# Nanobody mutations at a mixed aromatic and charged site on LMHCC_0668

This site on the UPF0398 protein LMHCC_0668, from Listeria monocytogenes serotype 4a, intersperses aromatic and aliphatic side chains with charges, amides and loop backbone. A binder must cover the nonpolar surface without stranding polar groups away from water. No binding was measured, and every structure and outcome here is a computational prediction.

Target sequence: MKSIAVTGYKNFELGIFKKDADEAVYIKETIKRHLLPLVEDGLEWVIISGQLGIELWAGDVVAELKEEYPIKLAILEPFEKQSANWNEANQLWANEVLEKADYHAFITKRPYESPAQFAARDGFIIDNTDGALLVYDLEKEGSPKFFYDRALQAKEQANYYLECIDFYALQEVVDDMNQTF

Starting nanobody sequence: QVQLQESGGGLVQPGGSLRLSCAASGFTFSDYGMSWVRQAPGEGREWVSGISDKEDDTDYADSVKGRFTIARDNVKNTLYLLMDSLKSDDTAVYYCAKHNPDKSITSGFDRFSWGQGTQVTVSS

Here is the predicted structure of the unmutated complex.
């Protein structure tokens, strides 16, 4: 597998308002633990759309992994000016992740006009990646549902890789990291 | 104890508008992020929008972006959802949700305190 999309909940869905909140340590470690075996098996590209939450944390993880592995980051935004109305801290976060990207493009070359631009993003990303890694729990529906449903169809109709990191998997990382040695 | 009371729901025609309100008490409202979450009949809960404690950060579900606006008044301890261009798919019970940052990220619904909900029905 050469390329993987990474997406998941928005940070607001998780009740997290800062990129460096205590919870972010567990989220990033969980993403890293799932990416690292794939990188060691030849993964070359991680693709995100640049939305707040899981995707930007995944961008931070890839930026770290690039120091030791030949992994690359692509950011395929659904439309222009996605971050323009975000607060200053979130714009800085998005810009820091963008500075570490090896490729950056807009799926639609105009600002937000309609939900069709999100659908175009999801379709383009699924058609141009070998699989997806989602931070998404099927019992806790949220914003990843639309991408998940489409990626599931690709898995059922082809050899599209799909892995979901649910809250049980997150809890295992939380428990492991809080053990005293 | 946390109390959240939603109001402003009702019956509206497609293309119409509503403003939901959530009166909050029992906690320091301005210290907490807030969300709106909705649940259609026979479906799971869908997060709709969130707003930070300082009002400087907002986000929206893809399905409502450009049509809904979240706002808060930290003096009146009130959360708002301004809904424009309503569609039949927006029919649901809308819940006000207080974020509980001291709960584990994996606590599921316990990470939020919930109101009783207000019904929004969009029908011709």
């Amino acid at each position: 597998m050469k390329s993987i999309a990474v997406t998941g909940y928005k940070n607001f869905e998780l009740g997290i308002f800062k990129k460096d909140a205590d919870e972010a340590v567990y989220i990033k470690e969980t993403i890293k633990r799932h990416l690292l075996p794939l990188v060691e098996d030849g993964l070359e590209w991680v693709i995100i759309s640049g939305q707040l939450g899981i995707e930007l944390w995944a961008g931070d993880v890839v930026a770290e992994l690039k120091e030791e592995y030949p992994i690359k980051l692509a950011i395929l935004e659904p439309f222009e000016k996605q971050s323009a109305n975000w607060n200053e801290a979130n714009q800085l976060w998005a810009n820091e992740v963008l500075e570490k990207a090896d490729y950056h493009a807009f799926i639609t070359k105009r600002p937000y006009e309609s939900p069709a631009q999100f659908a175009a993003r999801d379709g383009f990303i699924i058609d141009n990646t070998d699989g997806a890694l989602l931070v998404y729990d099927l019992e806790k529906e949220g914003s990843p549902k639309f991408f998940y449903d489409r990626a599931l169809q690709a898995k059922e109709q082809a050899n599209y890789y799909l892995e979901c990191i649910d809250f049980y998997a997150l809890q295992e990382v939380v428990d492991d990291m809080n053990q005293t040695f | 104890q946390v109390q959240l009371q939603e109001s402003g729901g009702g019956l509206v025609q497609p293309g119409g508008s509503l403003r939901l309100s959530c009166a909050a008490s029992g906690f320091t409202f301005s210290d907490y992020g807030m969300s709106w979450v909705r649940q259609a009949p026979g479906e799971g809960r869908e997060w709709v929008s969130g707003i930070s404690d300082k009002e400087d950060d907002t986000d929206y579900a893809d399905s409502v972006k450009g049509r809904f606006t979240i706002a808060r008044d930290n003096v009146k301890n009130t959360l708002y959802l301004l809904m424009d261009s309503l569609k039949s798919d927006d029919t649901a019970v809308y819940y006000c949700a207080k974020h509980n940052p001291d709960k584990s990220i994996t606590s599921g619904f316990d990470r939020f305190s919930w109101g009783q909900g207000t019904q929004v029905t969009v029908s011709s």

Numbering is sequential along each chain and follows no antibody scheme. Each design derives from the running best, initially the starting nanobody.

## Serine 35 to phenylalanine, glycine 50 to serine, serine 104 to glutamine

The variant carrying these three mutations is predicted to lose much of its affinity. Binder Ser35 and Gly50 originally graze target Phe12, and binder Ser104 grazes target Gln171. The variant cannot be placed reliably on the target. Crowding near Phe12 is possible, but no single mutation can be blamed.

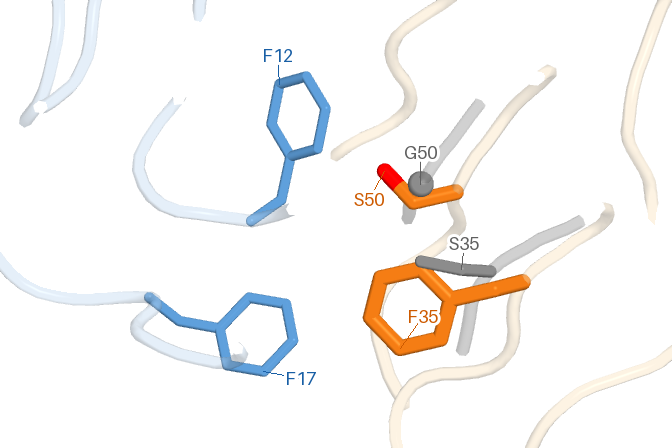
Serine 35 to phenylalanine and glycine 50 to serine, with old side chains gray, new ones orange, and target Phe12 and Phe17 blue. The close-ups each come from a single predicted structure, whose polar contacts are dashed; some don't hold up in repeat predictions, and the text doesn't count them.

## Aspartate 57 to phenylalanine

Judged against the running best, aspartate 57 to phenylalanine greatly diminishes predicted binding. In binder CDR2, Asp57 lies against target Phe12 and Asn87 and hydrogen-bonds to target Asn90. The ring additionally reaches target Leu52 but cannot form that bond, suggesting that nonpolar contact does not replace a polar partner here.

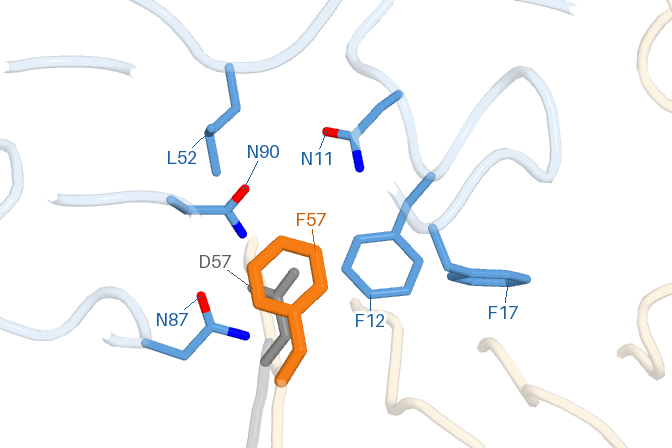
Aspartate 57 to phenylalanine, near target Phe12, Leu52, Asn87 and Asn90.

## Proline 101 to lysine

Proline 101 to lysine, within binder CDR3, strongly disfavors modelled binding. The proline only brushes target Glu23, and lysine finds no stable partner, although binder Tyr60 gains a backbone hydrogen bond to target Lys10. These contacts do not explain the loss; proline may help shape the loop.

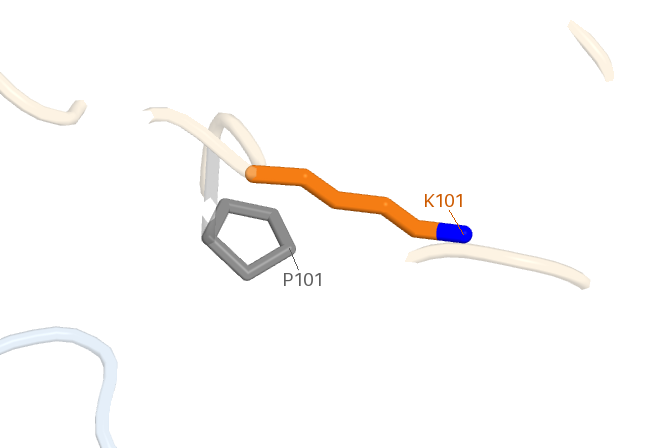
Proline 101 to lysine, with no target residue close enough to draw.

## Aspartate 56 to threonine, isoleucine 105 to aspartate, phenylalanine 112 to proline

The computed verdict on this triple mutation is worsened binding. Binder Ile105 originally rests against target Glu23 and Ile27, whereas Asp105, in a different pose, skims target Pro115, Phe118 and Phe146. Binder position 56 loses its light contact with target Asn87, and position 112 moves from the edge of target Phe12, Glu13 and Gly15 toward Asn85. Charging a nonpolar contact may contribute, but the effects are inseparable.

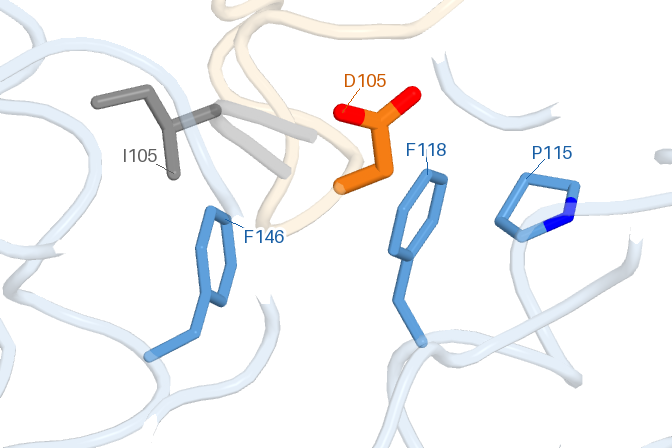
Isoleucine 105 to aspartate, with the old binder laid onto the new pose near target Pro115, Phe118 and Phe146.

## Aspartate 56 to glutamine, aspartate 57 to tryptophan, arginine 111 to tyrosine

This triple variant shows sharply reduced predicted binding. Binder Arg111 originally hydrogen-bonds to the backbone of target Leu14 and Gly15 and forms a salt bridge with target Glu23. Tyrosine cannot supply that charge, but with two accompanying CDR2 mutations and no dependable pose, the cause remains uncertain.

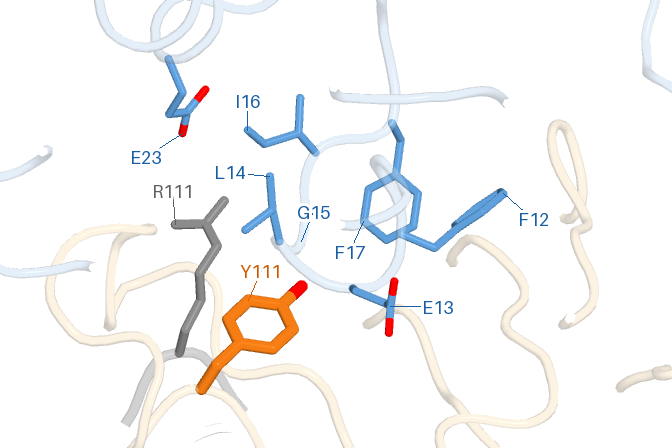
Arginine 111 to tyrosine, near target Leu14, Gly15 and Glu23.

## Glycine 50 to tyrosine

The glycine 50 to tyrosine variant is expected to suffer a large loss of affinity. Where binder Gly50 just reaches target Phe12, tyrosine meets target Phe17 in a shifted pose. Binder Trp47 loses target Lys10, and binder Asp57 loses target Phe12 and Asn90. The original arrangement probably lacks room for the ring.

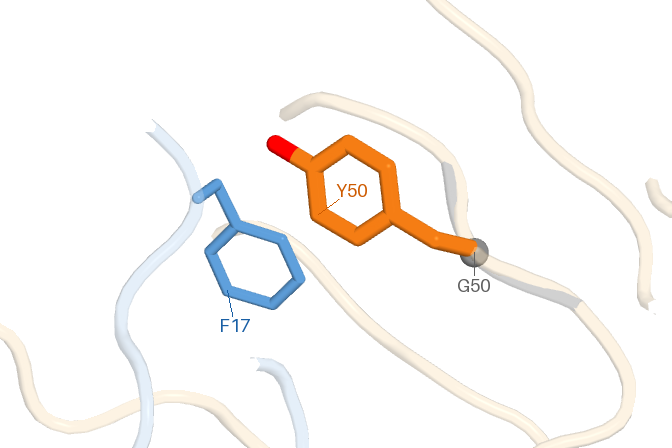
Glycine 50 to tyrosine, with the old binder laid onto the new pose near target Phe17.

## Aspartate 57 to glutamine

Relative to the running best, aspartate 57 to glutamine confers improved predicted binding. Binder Gln57 retains contact with target Phe12 and Asn87 and the hydrogen bond to Asn90. It also reaches target Leu52 and Trp86 and bonds to the Asn87 backbone. The longer amide seems to combine added reach with the hydrogen bonding that phenylalanine lacks. This design becomes the running best.

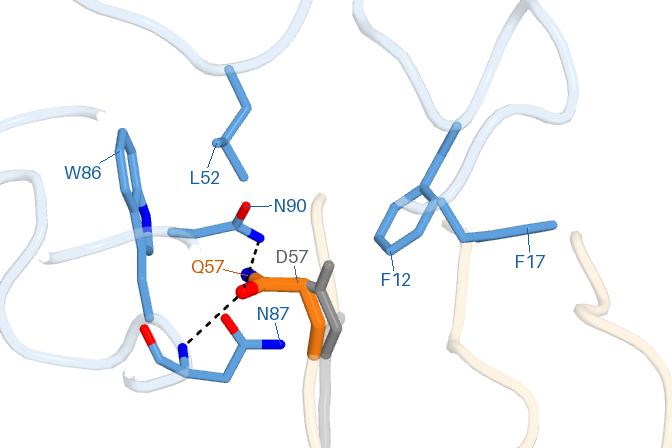
Aspartate 57 to glutamine, among target Phe12, Leu52, Trp86, Asn87 and Asn90.

## Phenylalanine 112 to valine

Phenylalanine 112 to valine, in binder CDR3, strongly disfavors computed binding. The ring lies against target Gly15, whereas valine makes no lasting contact. Binder Gln57, Lys65 and Thr106 also lose target Leu52, Phe79 and Leu170, respectively. A short, branched side chain may be unable to reach the target loop.

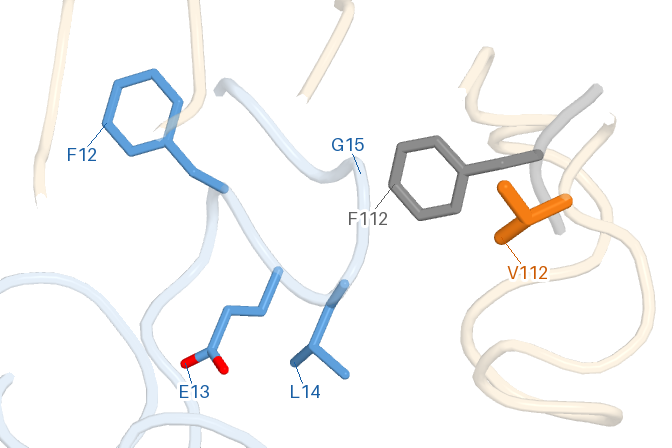
Phenylalanine 112 to valine, beside target Phe12 through Gly15.

## Phenylalanine 112 to histidine

For phenylalanine 112 to histidine, the predicted verdict is weaker binding. Histidine trades packing against target Gly15 for glancing contact with Phe12 and Glu13. Binder Phe109 gains target Tyr9, Glu13 and Lys140, while binder Gln57 loses target Leu52. The smaller, more polar ring may cover the loop less well.

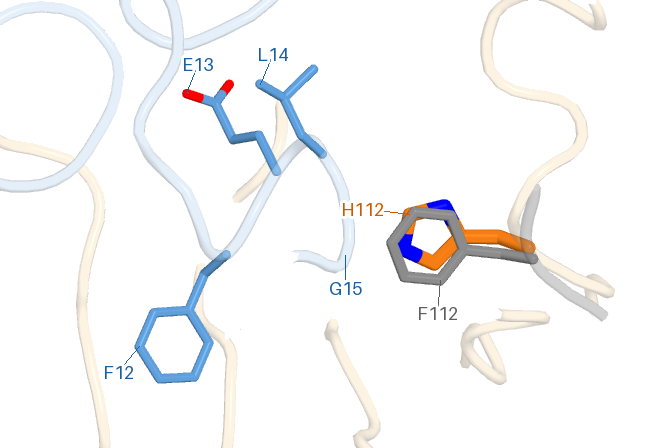
Phenylalanine 112 to histidine, beside target Phe12 through Gly15.

## Aspartate 56 to glycine

The aspartate 56 to glycine variant shows greatly reduced modelled binding. Contact between binder position 56 and target Asn87 disappears. Neighboring Gln57 loses target Leu52, Trp86 and its bond to the Asn87 backbone. It gains another bond to Asn87, and binder Ser52 meets target Phe17, but these do not compensate. Glycine plausibly loosens the loop that positions Gln57.

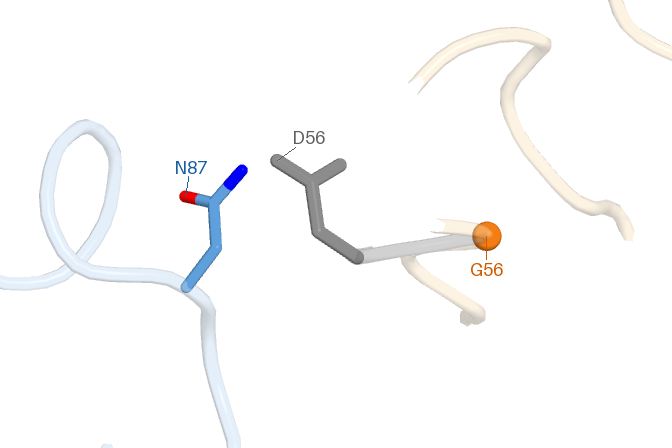
Aspartate 56 to glycine, next to target Asn87.

## Phenylalanine 112 to arginine

The phenylalanine 112 to arginine variant is predicted to lose affinity. Arginine exchanges packing against target Gly15 for a hydrogen bond to the Glu13 backbone. Binder Asp110 gains a salt bridge with target Lys140, but binder Gln57 and Thr106 lose target Leu52 and Leu170, respectively. The polar gains apparently fall short of replacing the ring.

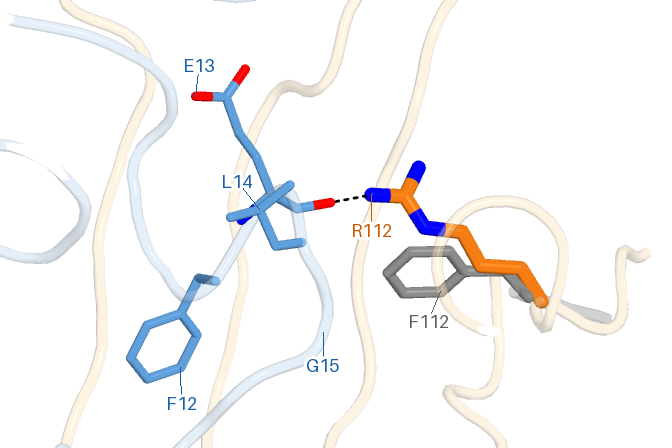
Phenylalanine 112 to arginine, beside target Phe12 through Gly15.

## Glycine 33 to glutamine, aspartate 56 to serine, glutamine 57 to aspartate

Compared with the running best, these three mutations greatly diminish expected binding. Binder Gln33 firms up a marginal contact with target Phe17, but binder Ser56 loses target Asn87, which is now the only partner of binder Asp57. Framework contacts also rearrange, with binder Lys65 leaving target Phe79 and Tyr112. Disruption of CDR2 fits the single mutations, although this design isolates no cause.

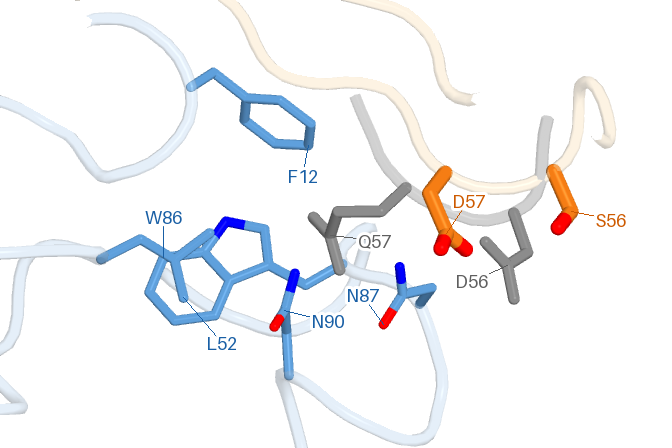
Glutamine 57 to aspartate and aspartate 56 to serine, near target Phe12, Leu52, Trp86, Asn87 and Asn90.

## Serine 35 to isoleucine

Serine 35 to isoleucine, in binder CDR1, has a roughly neutral influence on predicted binding. Isoleucine settles against target Phe12, which serine only grazes, and binder Tyr60 gains a backbone hydrogen bond to target Lys10. The extra bulk seems tolerated without clear benefit, and the running best keeps serine.

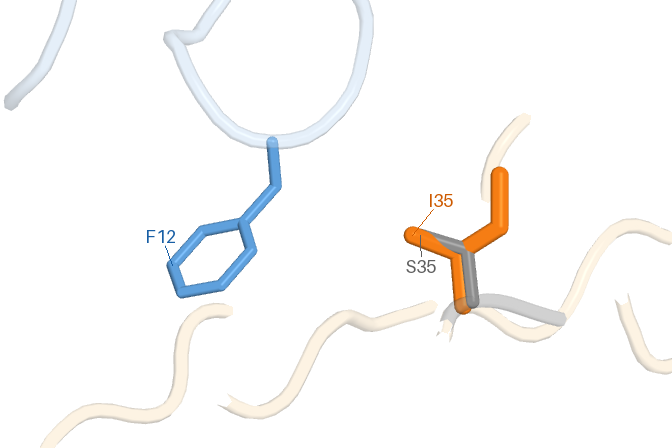
Serine 35 to isoleucine, next to target Phe12.

## Phenylalanine 109 to tryptophan

The computed verdict on phenylalanine 109 to tryptophan is improved binding. Binder Phe109 has no consistent partner in the running best, whereas Trp109 lies against target Lys140. The larger indole probably offers more surface to the lysine's aliphatic chain. This mutation is carried forward with Gln57.

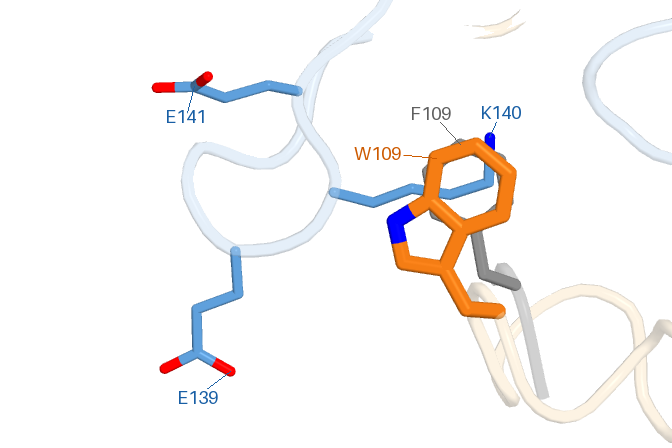
Phenylalanine 109 to tryptophan, near target Glu139, Lys140 and Glu141.

## Histidine 99 to valine, serine 104 to proline, glycine 108 to arginine

This triple CDR3 variant shows improved predicted binding. Binder Gly108 scarcely reaches target Lys140 and Phe167, whereas Arg108 rests against both and forms salt bridges with target Asp137 and Glu139. Binder Val99 contacts target Gly15 and Phe17 in place of histidine's Phe12 and Gly15, and binder Pro104 gives up a faint contact with target Gln171.

Some packing is lost elsewhere, including that of binder Ile105 with target Glu23. Charge pairing is a plausible source of the gain, but no variant isolates it. All three mutations enter the running best.

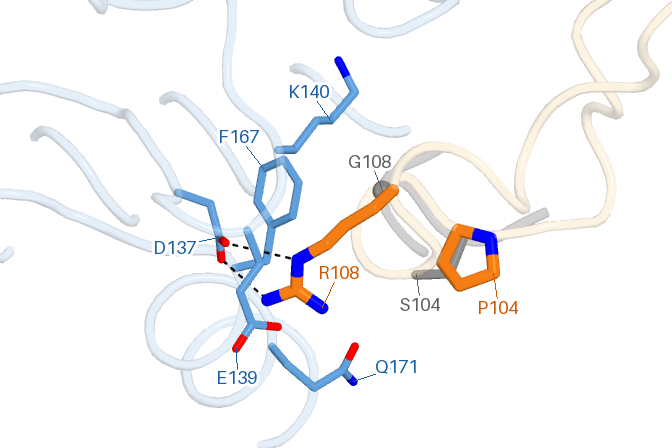
Glycine 108 to arginine and serine 104 to proline, near target Asp137, Glu139, Lys140, Phe167 and Gln171.

## Phenylalanine 112 to tyrosine

The phenylalanine 112 to tyrosine variant is predicted to keep about the same affinity. A hydrogen bond to the target Glu13 backbone replaces packing against Gly15. Among other shifts, binder Asp62 pairs with target Lys10 and binder Gln57 loses target Leu52. Arginine at position 112 also bonds to that backbone yet fares worse, so the six-membered aromatic ring probably explains the tolerance. The running best retains phenylalanine.

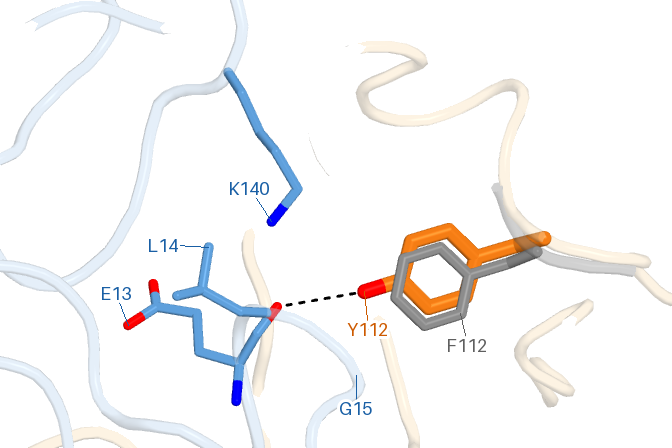
Phenylalanine 112 to tyrosine, near target Glu13, Leu14, Gly15 and Lys140.

## Threonine 106 to leucine

Judged against the running best, threonine 106 to leucine diminishes modelled binding. Leucine keeps contact with target Phe167 and adds Gln171, and binder Asp62 gains a salt bridge with target Lys10. However, binder Ile105 loses target Ile16 and Leu170, and binder Arg108 loses its packing against target Glu139. The larger side chain may displace its CDR3 neighbors, and it is not retained.

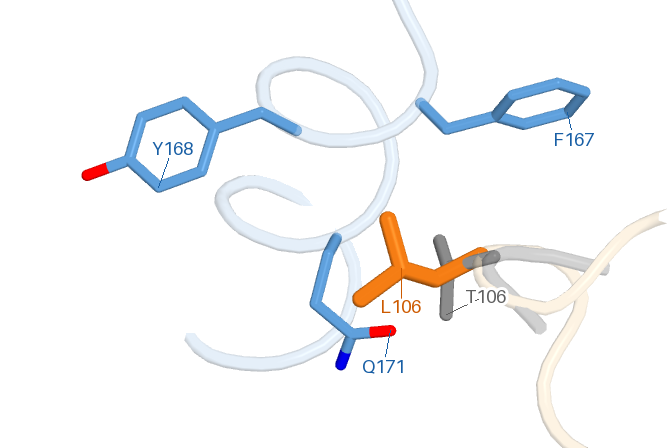
Threonine 106 to leucine, near target Phe167, Tyr168 and Gln171.

## The combined mutations and what the target favors

The overall best design differs from the start by Gln57, Val99, Pro104, Arg108 and Trp109. Its predicted binding is far better, and its interface is modelled with confidence.

Final sequence: QVQLQESGGGLVQPGGSLRLSCAASGFTFSDYGMSWVRQAPGEGREWVSGISDKEDQTDYADSVKGRFTIARDNVKNTLYLLMDSLKSDDTAVYYCAKVNPDKPITSRWDRFSWGQGTQVTVSS

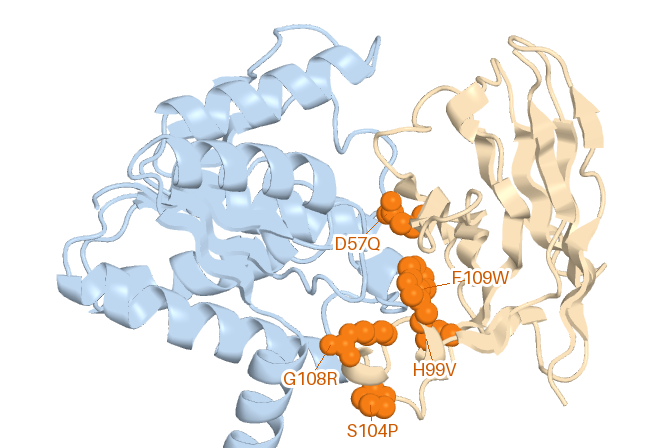
The whole final complex, with the target pale blue, the binder pale orange and side chains that differ from the start as orange spheres.

In binder CDR2, the predictions favor Asp56 against target Asn87 and a long, neutral amide at position 57 that reaches target Phe12, Leu52 and Trp86 while bonding to Asn87 and Asn90. Binder Trp47, Asp59, Asp62 and Lys65, none of them varied, add packing and salt bridges to target Lys10 and Arg121.

In binder CDR3, they favor aliphatic Ile105 against target Ile16, Ile27 and Leu170, compact Thr106 against target Phe167, and a large aromatic at 109 against target Lys140. Binder Arg111 pairs with target Glu23, and binder Arg108 with target Asp137 and Glu139, although Arg108 is supported only together with Val99 and Pro104. Binder position 112 suits phenylalanine or tyrosine.

The predictions argue against giving the binder tyrosine at 50, glycine at 56, phenylalanine at 57, lysine at 101, leucine at 106, or valine, histidine or arginine at 112. Overall, they favor extra reach that preserves polar partners and leaves neighboring residues seated.